# Design review: a minibinder against a Methylopila DUF3168 protein

The binder covered a β-sheet face of the DUF3168 domain-containing protein from an unclassified Methylopila. That surface offered a hydrophobic patch of phenylalanine, leucine and alanine, a neighbouring pair of aspartates, and a strand edge open to backbone hydrogen bonding.

Target sequence: MSAELALQRHVVAALRSAPGVTSLVPATNIADEHGRPERFPAIRLGESASFPADLDESFHDLVSFDVVVWSASAGTGEAKTIAAAIRAALPVGIWRVPGLRHCRAKIAGQHVTRDAAKDTVRAVVAFDVVAQS

Starting binder, 91 residues: MEDIERAIRVARASGSRRDDEFATSLEGMLKFFRSRAIFFTPADLAEIERLGRPVLEAALASEPAAEAAVKRLRELALRLAMRDTDNTHDN

Predicted complex (target, then binder):
Amino acid sequence: MSAELALQRHVVAALRSAPGVTSLVPATNIADEHGRPERFPAIRLGESASFPADLDESFHDLVSFDVVVWSASAGTGEAKTIAAAIRAALPVGIWRVPGLRHCRAKIAGQHVTRDAAKDTVRAVVAFDVVAQS
Amino acid sequence: MEDIERAIRVARASGSRRDDEFATSLEGMLKFFRSRAIFFTPADLAEIERLGRPVLEAALASEPAAEAAVKRLRELALRLAMRDTDNTHDN
């Protein structure tokens, strides 16, 4: 199983089982689907990227991925609240991911975008993970 | 970032397995750079351009010595990914 897939499955499972997240977004609306959801609020996984870390003779990959919050609220408050819950459920540091020997996660950042024409807000929480298979 | 994308296309068009593996590595780095660009400073973006040009030049020349250029670009990507910063942007 690729590091990208292993991390994707871990993230979805962790978010779906975190009461701080599921009290804001139903577990059934947390998925690895792309694009605009039909129900709001929603959590989706964005595109991922990976490349070898080449740390001497070690076999590590850098995997970057986004967790995307979709909100239909008039302001950005709901999306930011859900993003904070995501960060609490996926803390920086060591992650225990089935199928991977070692994972260290960092948050690259967060950005929030409003689409006033569509009455939606997106908040992206960006994760960079060094994973050893 | 355009130079890296062009280098990928040139390498893929070659048809060789070595060039295809080279392109795959660059593709991962390009996706990383694009997805994280909102968190990059102008200096970061300039450095990506500076290190991307030699990668394109080597690809256009069909030079197997592109390894050094790719290595420098990968080292930059790793530095950007592993640095101790946490950026937040509202729009």

In the starting model, the binder's second and fourth helices lay over target Phe51 and Leu62, binder Arg36 met target Asp66 and Asp128, and the binder's tail paired with target residues Gln110 to Val112. Every structure and every effect on binding described here was computed rather than measured.

Each mutant was made from the incumbent, the best design up to that point, and compared with it. Swaps were carried forward only when a mutant became the new incumbent. Residues belong to the binder unless marked as the target's.

## Arg36→Met/Thr85→Phe/Asn87→Lys

With these swaps in place, the binder was predicted to underperform the starting design by a wide margin. Arg36 had formed salt bridges with target Asp66 and Asp128 and hydrogen bonds to the backbone of target Phe65 and Phe127, none of which methionine can replace. That loss was a plausible cause, but the mutant could not be placed reliably, and the other swaps may have contributed.

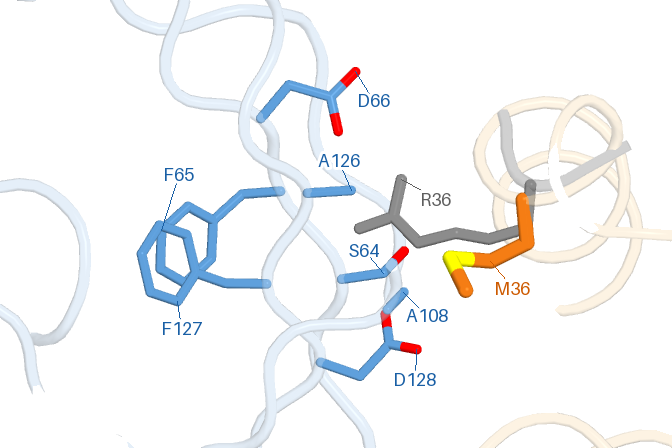
Arg36→Met laid onto the earlier pose, with the old side chain gray, the new one orange and target residues, including Asp66 and Asp128, blue. The close-ups each come from a single predicted structure, whose polar contacts are dashed; a bond that most other predictions lack is treated as absent in the text.

## Asp90→Gly/Asn91→Gln

This change seemed to do nothing to predicted binding. The tail gave up Asp90's salt bridge to target Lys80 and the backbone pairing of residues 87 and 91 with target Gln110 and Val112, while Thr85 gained a hydrogen bond to the backbone of target Ile107. The tail's contacts were apparently minor or replaceable.

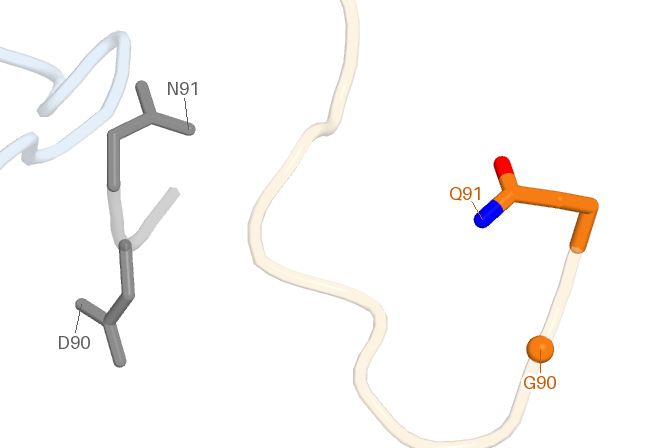
Asp90→Gly/Asn91→Gln, with the old binder laid onto the new pose and no target residue near enough to draw.

## Asn91→Asp

Once Asn91→Asp was made, the modelled interaction stayed about as strong as the incumbent's. Residue 91 went from backbone pairing with target Val112 to merely grazing it, and Asn87 picked up a hydrogen bond to the backbone of target Ala108, perhaps in compensation.

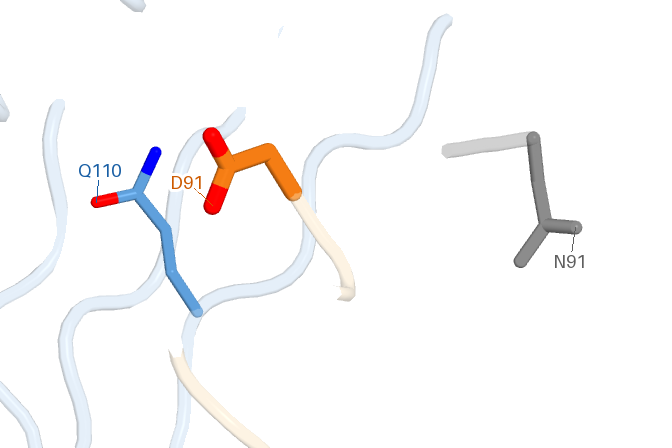
Asn91→Asp near target Gln110, with the old binder laid onto the new pose.

## Lys31→Leu/Leu78→Phe/Asp84→Tyr

Due to these swaps, the predicted interaction was severely undermined. Leu31 still touched target Ala49 but could not make lysine's hydrogen bond to the backbone of target Ser48. Phe78 kept target Ala53 but traded target Phe51 for Val130, and Tyr84 gained a backbone hydrogen bond to target Lys106. The lost polar contact or the added bulk could have been responsible, but no swap was isolated.

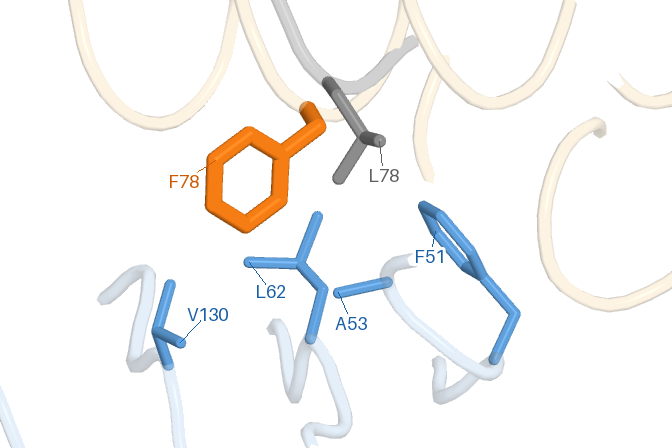
Leu78→Phe among target Phe51, Ala53, Leu62 and Val130.

## Gly28→Pro/Ile48→Val/Asn91→Asp

With these swaps in place, the binder was predicted to outbind the incumbent, and all three were carried forward. Gly28, in the second helix, had only brushed the target, whereas proline's nonpolar ring rested on target Phe51. Met82 also settled against target Lys106 and Asp128, although Leu78 left target Phe51. Residue 48 made no lasting contact and Asn91→Asp alone had been neutral, so proline was the likeliest contributor, though not a proven one.

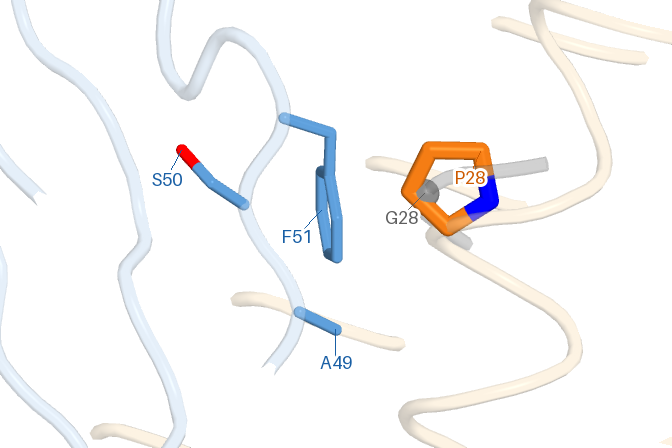
Gly28→Pro beside target Ala49, Ser50 and Phe51.

## Asp84→Leu/Asp86→Asn

This change hurt predicted binding badly. Asp86 had formed a salt bridge with target Arg87, which neutral asparagine could not keep. Leu84 only skimmed target Ile107, and Met82 came away from target Lys106 and Asp128. The binder's loop probably benefited from negative charge near these basic target residues, although the two swaps were not separated.

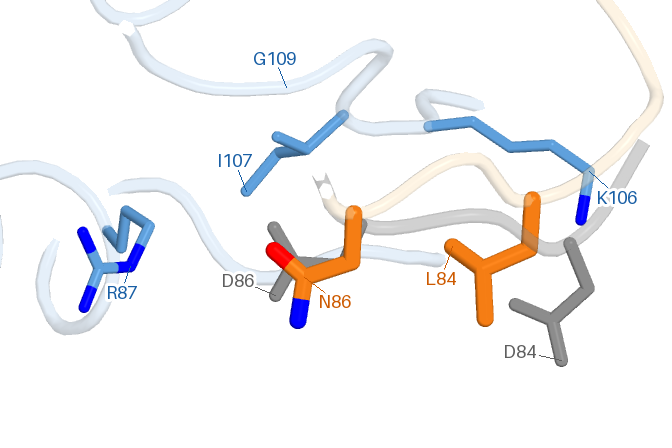
Asp84→Leu/Asp86→Asn near target Arg87, Lys106 and Ile107.

## Arg74→Ile

Once Arg74→Ile was made, the computed interaction was strengthened, and the mutant became the incumbent. Arginine had leaned on target Phe51 from the fourth helix. Isoleucine instead covered target Ala53 and Leu55, and Glu75 also reached that leucine. A branched hydrocarbon presumably suited this nonpolar stretch of target loop better than a long, charged side chain.

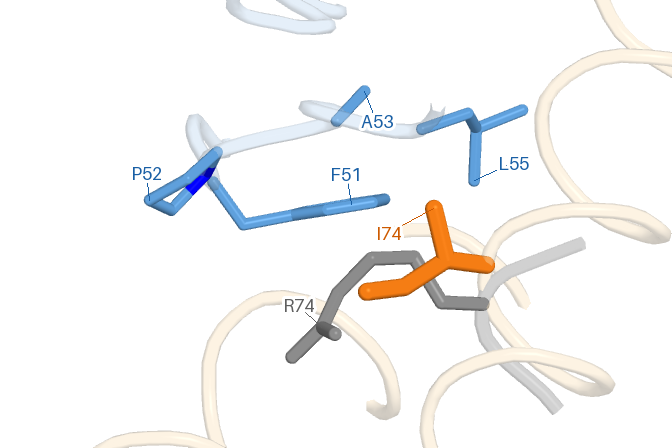
Arg74→Ile beside target Phe51, Pro52, Ala53 and Leu55.

## Pro28→Arg/Arg36→Tyr

Due to this pair, the predicted interaction was greatly weakened. No trustworthy bound arrangement emerged. The swaps removed both the proline on target Phe51 and the arginine that bridged target Asp66 and Asp128. Tyrosine can donate a hydrogen bond but carries no positive charge, so it probably left those aspartates poorly matched.

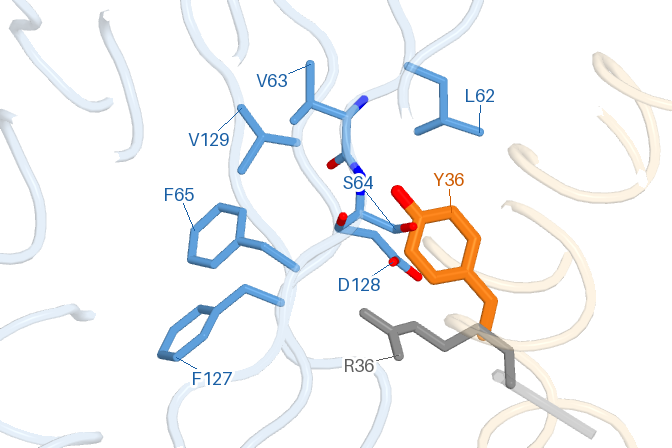
Arg36→Tyr laid onto the earlier pose, near target Ser64, Phe65, Phe127 and Asp128.

## His89→Ile

With His89→Ile in place, the binder appeared to match the incumbent in predicted affinity. Histidine had paired through its backbone with target Gln110 and Val112 and lain against target His111. Isoleucine made only glancing contact with target Arg87 and Gln110, again suggesting that the tail could loosen at little cost.

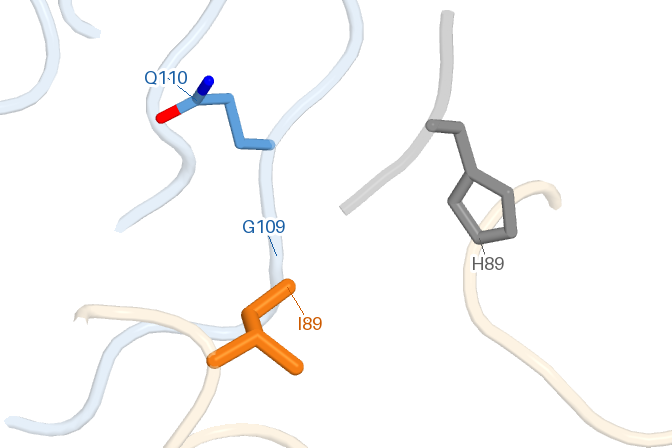
His89→Ile near target Gly109 and Gln110, with the old binder laid onto the new pose.

## Pro28→Ile/Asn87→Ser/Asp90→Asn

This change seemed to hurt modelled binding. Ile28 still met target Phe51, but residue 87 lost its hydrogen bonds to target Ala108 and Gln110, and residue 90 its salt bridge to target Lys80. Packing also shifted along the fourth helix. Since similar tail losses had been tolerated earlier, replacing proline may have mattered, but the contacts did not settle this.

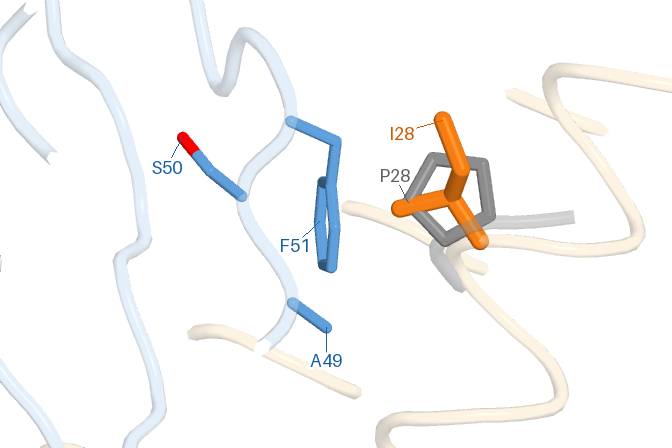
Pro28→Ile beside target Ala49, Ser50 and Phe51.

## Phe32→Leu/Phe39→Ile/Ala77→Gly

Once these swaps were made, the predicted interaction was sharply undermined, leaving no dependable model of the complex. Phe32 had covered target Phe51, Leu62 and Ser64. Phe39 had spanned target Ala108 to His111 and Ala126, and Ala77 had touched target Phe51. Shrinking them together probably hollowed out the interface, and glycine may also have loosened the fourth helix.

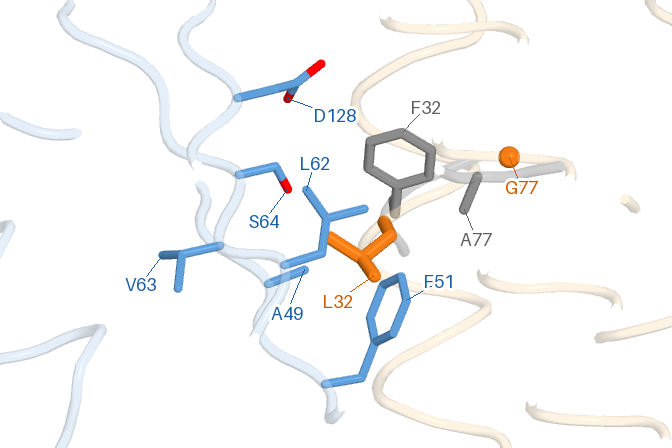
Phe32→Leu/Ala77→Gly laid onto the earlier pose, near target Phe51, Leu62 and Ser64.

## Arg36→Val/Ala81→Asn

Due to these swaps, computed binding fell steeply, and the binder's position became uncertain. Valine lacked the reach and charge to engage target Asp66 and Asp128, while asparagine put a polar amide where alanine had met target Leu62 and Asp128. Either could have done harm, though the result echoed the earlier mutants lacking Arg36.

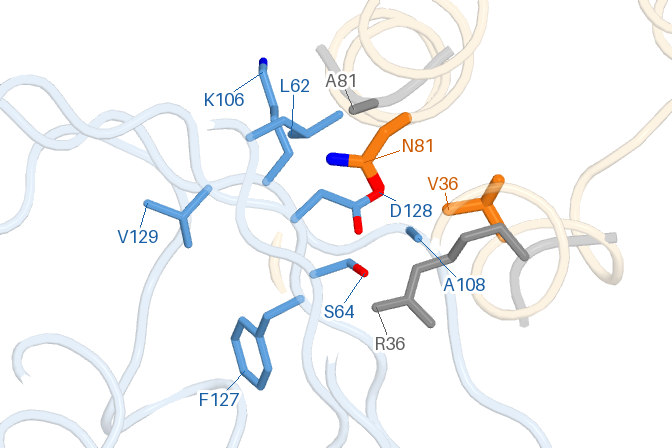
Arg36→Val/Ala81→Asn laid onto the earlier pose, near target Leu62, Lys106 and Asp128.

## Phe39→Tyr/Ala81→Ile/Arg83→Ser

With these swaps in place, the binder was predicted to fall far short of the incumbent. The local contacts did not explain why: Tyr39 and Ile81 kept their predecessors' partners, Tyr39 added a hydrogen bond to target His111, and Ser83 added a backbone one to target Lys106. Elsewhere, Phe32 lost target Leu62, and Met82 lost target Lys106 and Asp128, so disturbed packing may have outweighed the new bonds.

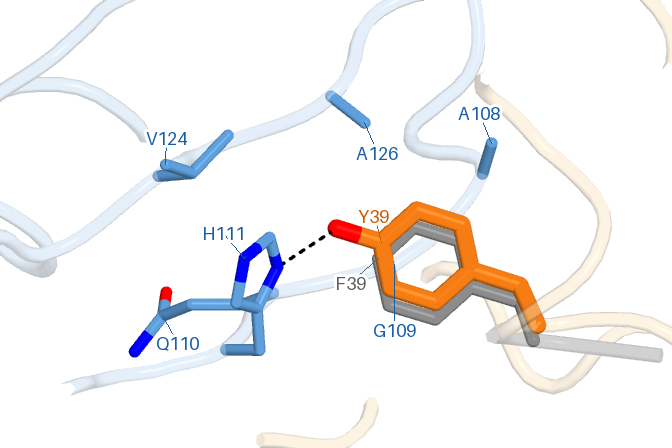
Phe39→Tyr beside target Ala108, Gly109, Gln110, His111 and Ala126.

## Ser25→Ile/His89→Ile

This change helped predicted binding, and both swaps entered the incumbent. Ser25 had made no stable contact, but Ile25 reached target Pro52. Pro28 also gained target Ser50, and Val70 took over target Leu55 from Glu75 and Leu78, although Glu67 came close to the similarly charged target Asp56. This time Ile89 kept histidine's contacts. Because His89→Ile alone had been neutral on the same incumbent, the gain probably came from Ile25 extending the hydrophobic interface.

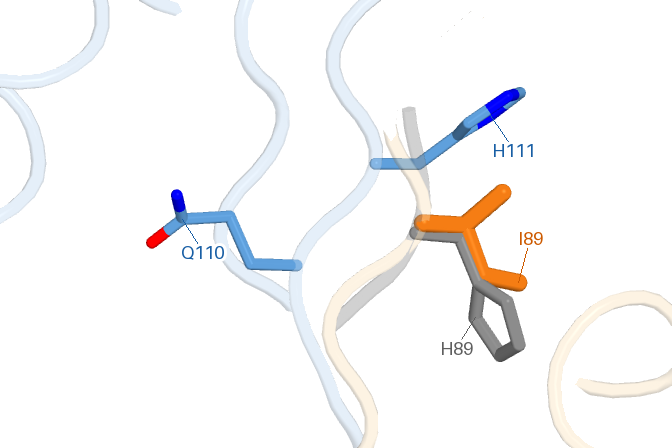
His89→Ile beside target Gln110 and His111.

## Ala81→Phe

Once Ala81→Phe was made, predicted binding was preserved at about the incumbent's level. The ring kept alanine's contacts and added target Val63, Ser64, Val129 and Val130. However, Phe32, Arg36 and Leu78 lost packing against target Leu62, Asp128 and Ala53, respectively. The larger side chain seemed to gain its surface at its neighbours' expense.

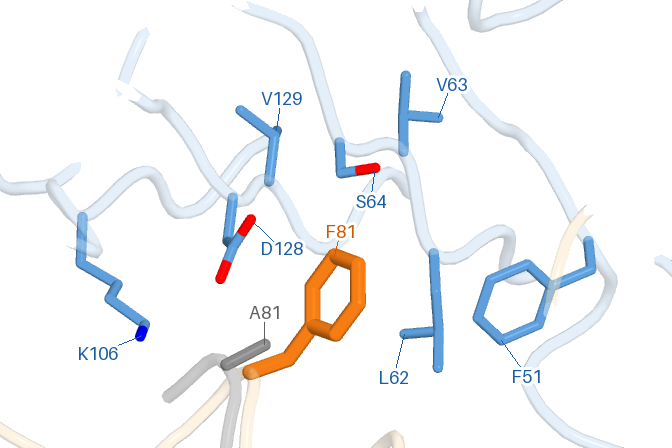
Ala81→Phe among target Leu62, Val63, Ser64, Asp128 and Val129.

## Asn87→Ser

Asn87→Ser left predicted affinity essentially undisturbed. Residues 87 and 89 both lost their backbone pairing with target Gln110, and Asp86 let go of target Arg87 and Ile107. That salt bridge was apparently dispensable here, so its loss alone was unlikely to explain the earlier Asp84→Leu/Asp86→Asn result.

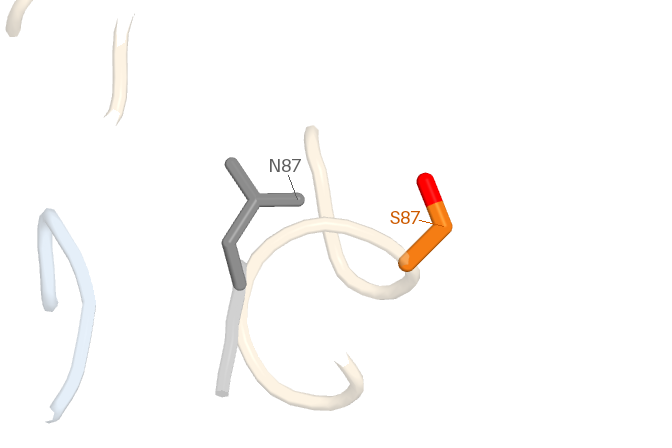
Asn87→Ser, with the old binder laid onto the new pose and no target residue near enough to draw.

## Met82→Trp

With Met82→Trp in place, the binder was predicted to underperform the incumbent. Methionine had lain across target Lys106, Asp128 and Val130. Tryptophan reached target Arg104 and Ala105 but left target Asp128, against which Arg36 also stopped packing. A slim, flexible chain probably fitted this spot better than a broad, rigid ring.

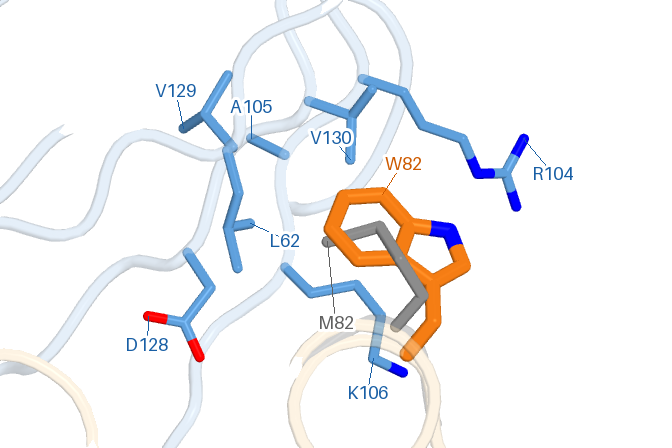
Met82→Trp among target Arg104, Lys106, Asp128 and Val130.

## Ile38→Leu/Arg83→Gln/Asp84→Pro

This change seemed to make no difference to computed binding. Leu38 rested on target His111 as isoleucine had, and residue 83 still only grazed target Lys106. Pro84 gave up a salt bridge to that lysine, suggesting that the pairing was minor or that the other swaps offset its loss.

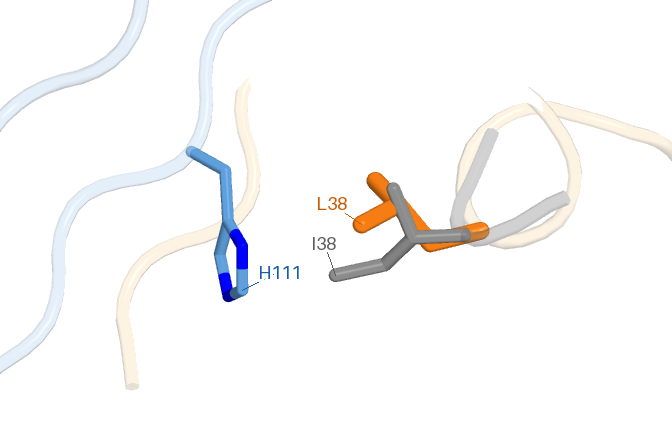
Ile38→Leu beside target His111.

## The final design

The best design was the one reached with Ser25→Ile/His89→Ile. In all it carried Ser25→Ile/Gly28→Pro/Ile48→Val/Arg74→Ile/His89→Ile/Asn91→Asp. Its interface was modelled with confidence, and it was predicted to bind far better than the starting design.

Final binder: MEDIERAIRVARASGSRRDDEFATILEPMLKFFRSRAIFFTPADLAEVERLGRPVLEAALASEPAAEAAVKRLIELALRLAMRDTDNTIDD

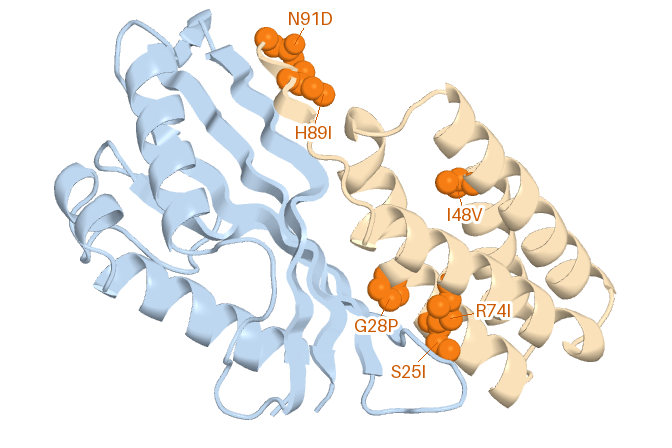
The final complex, with the target pale blue, the binder pale orange and side chains that differ from the start as orange spheres.

## What this target wants from a binder

The predictions favored broad nonpolar coverage of target Phe51 to Leu55 and Leu62. Met29, Phe32, Ala77 and Leu78 supplied it from the outset, and every improvement added a compact hydrophobic side chain at its rim: Pro28, Ile74 or Ile25. Only Ile74 was tested alone.

They also favored keeping arginine at position 36, facing target Asp66 and Asp128, and phenylalanine at positions 32 and 39. Every mutant that altered these positions was predicted to bind far worse, although each carried other swaps too. Methionine was preferred to tryptophan at position 82, and alanine sufficed at 81. The tail from 87 to 91 tolerated varied side chains, and its hydrogen bonds and salt bridge were poor guides to the outcome.

The predictions argued against removing the charge at 36, shrinking the central hydrophobic residues together, or neutralizing both loop aspartates at 84 and 86 at once. Large aromatics at 78, 81 or 82 never featured in a predicted gain, which suggested extending the edge of the hydrophobic patch and leaving its centre uncrowded.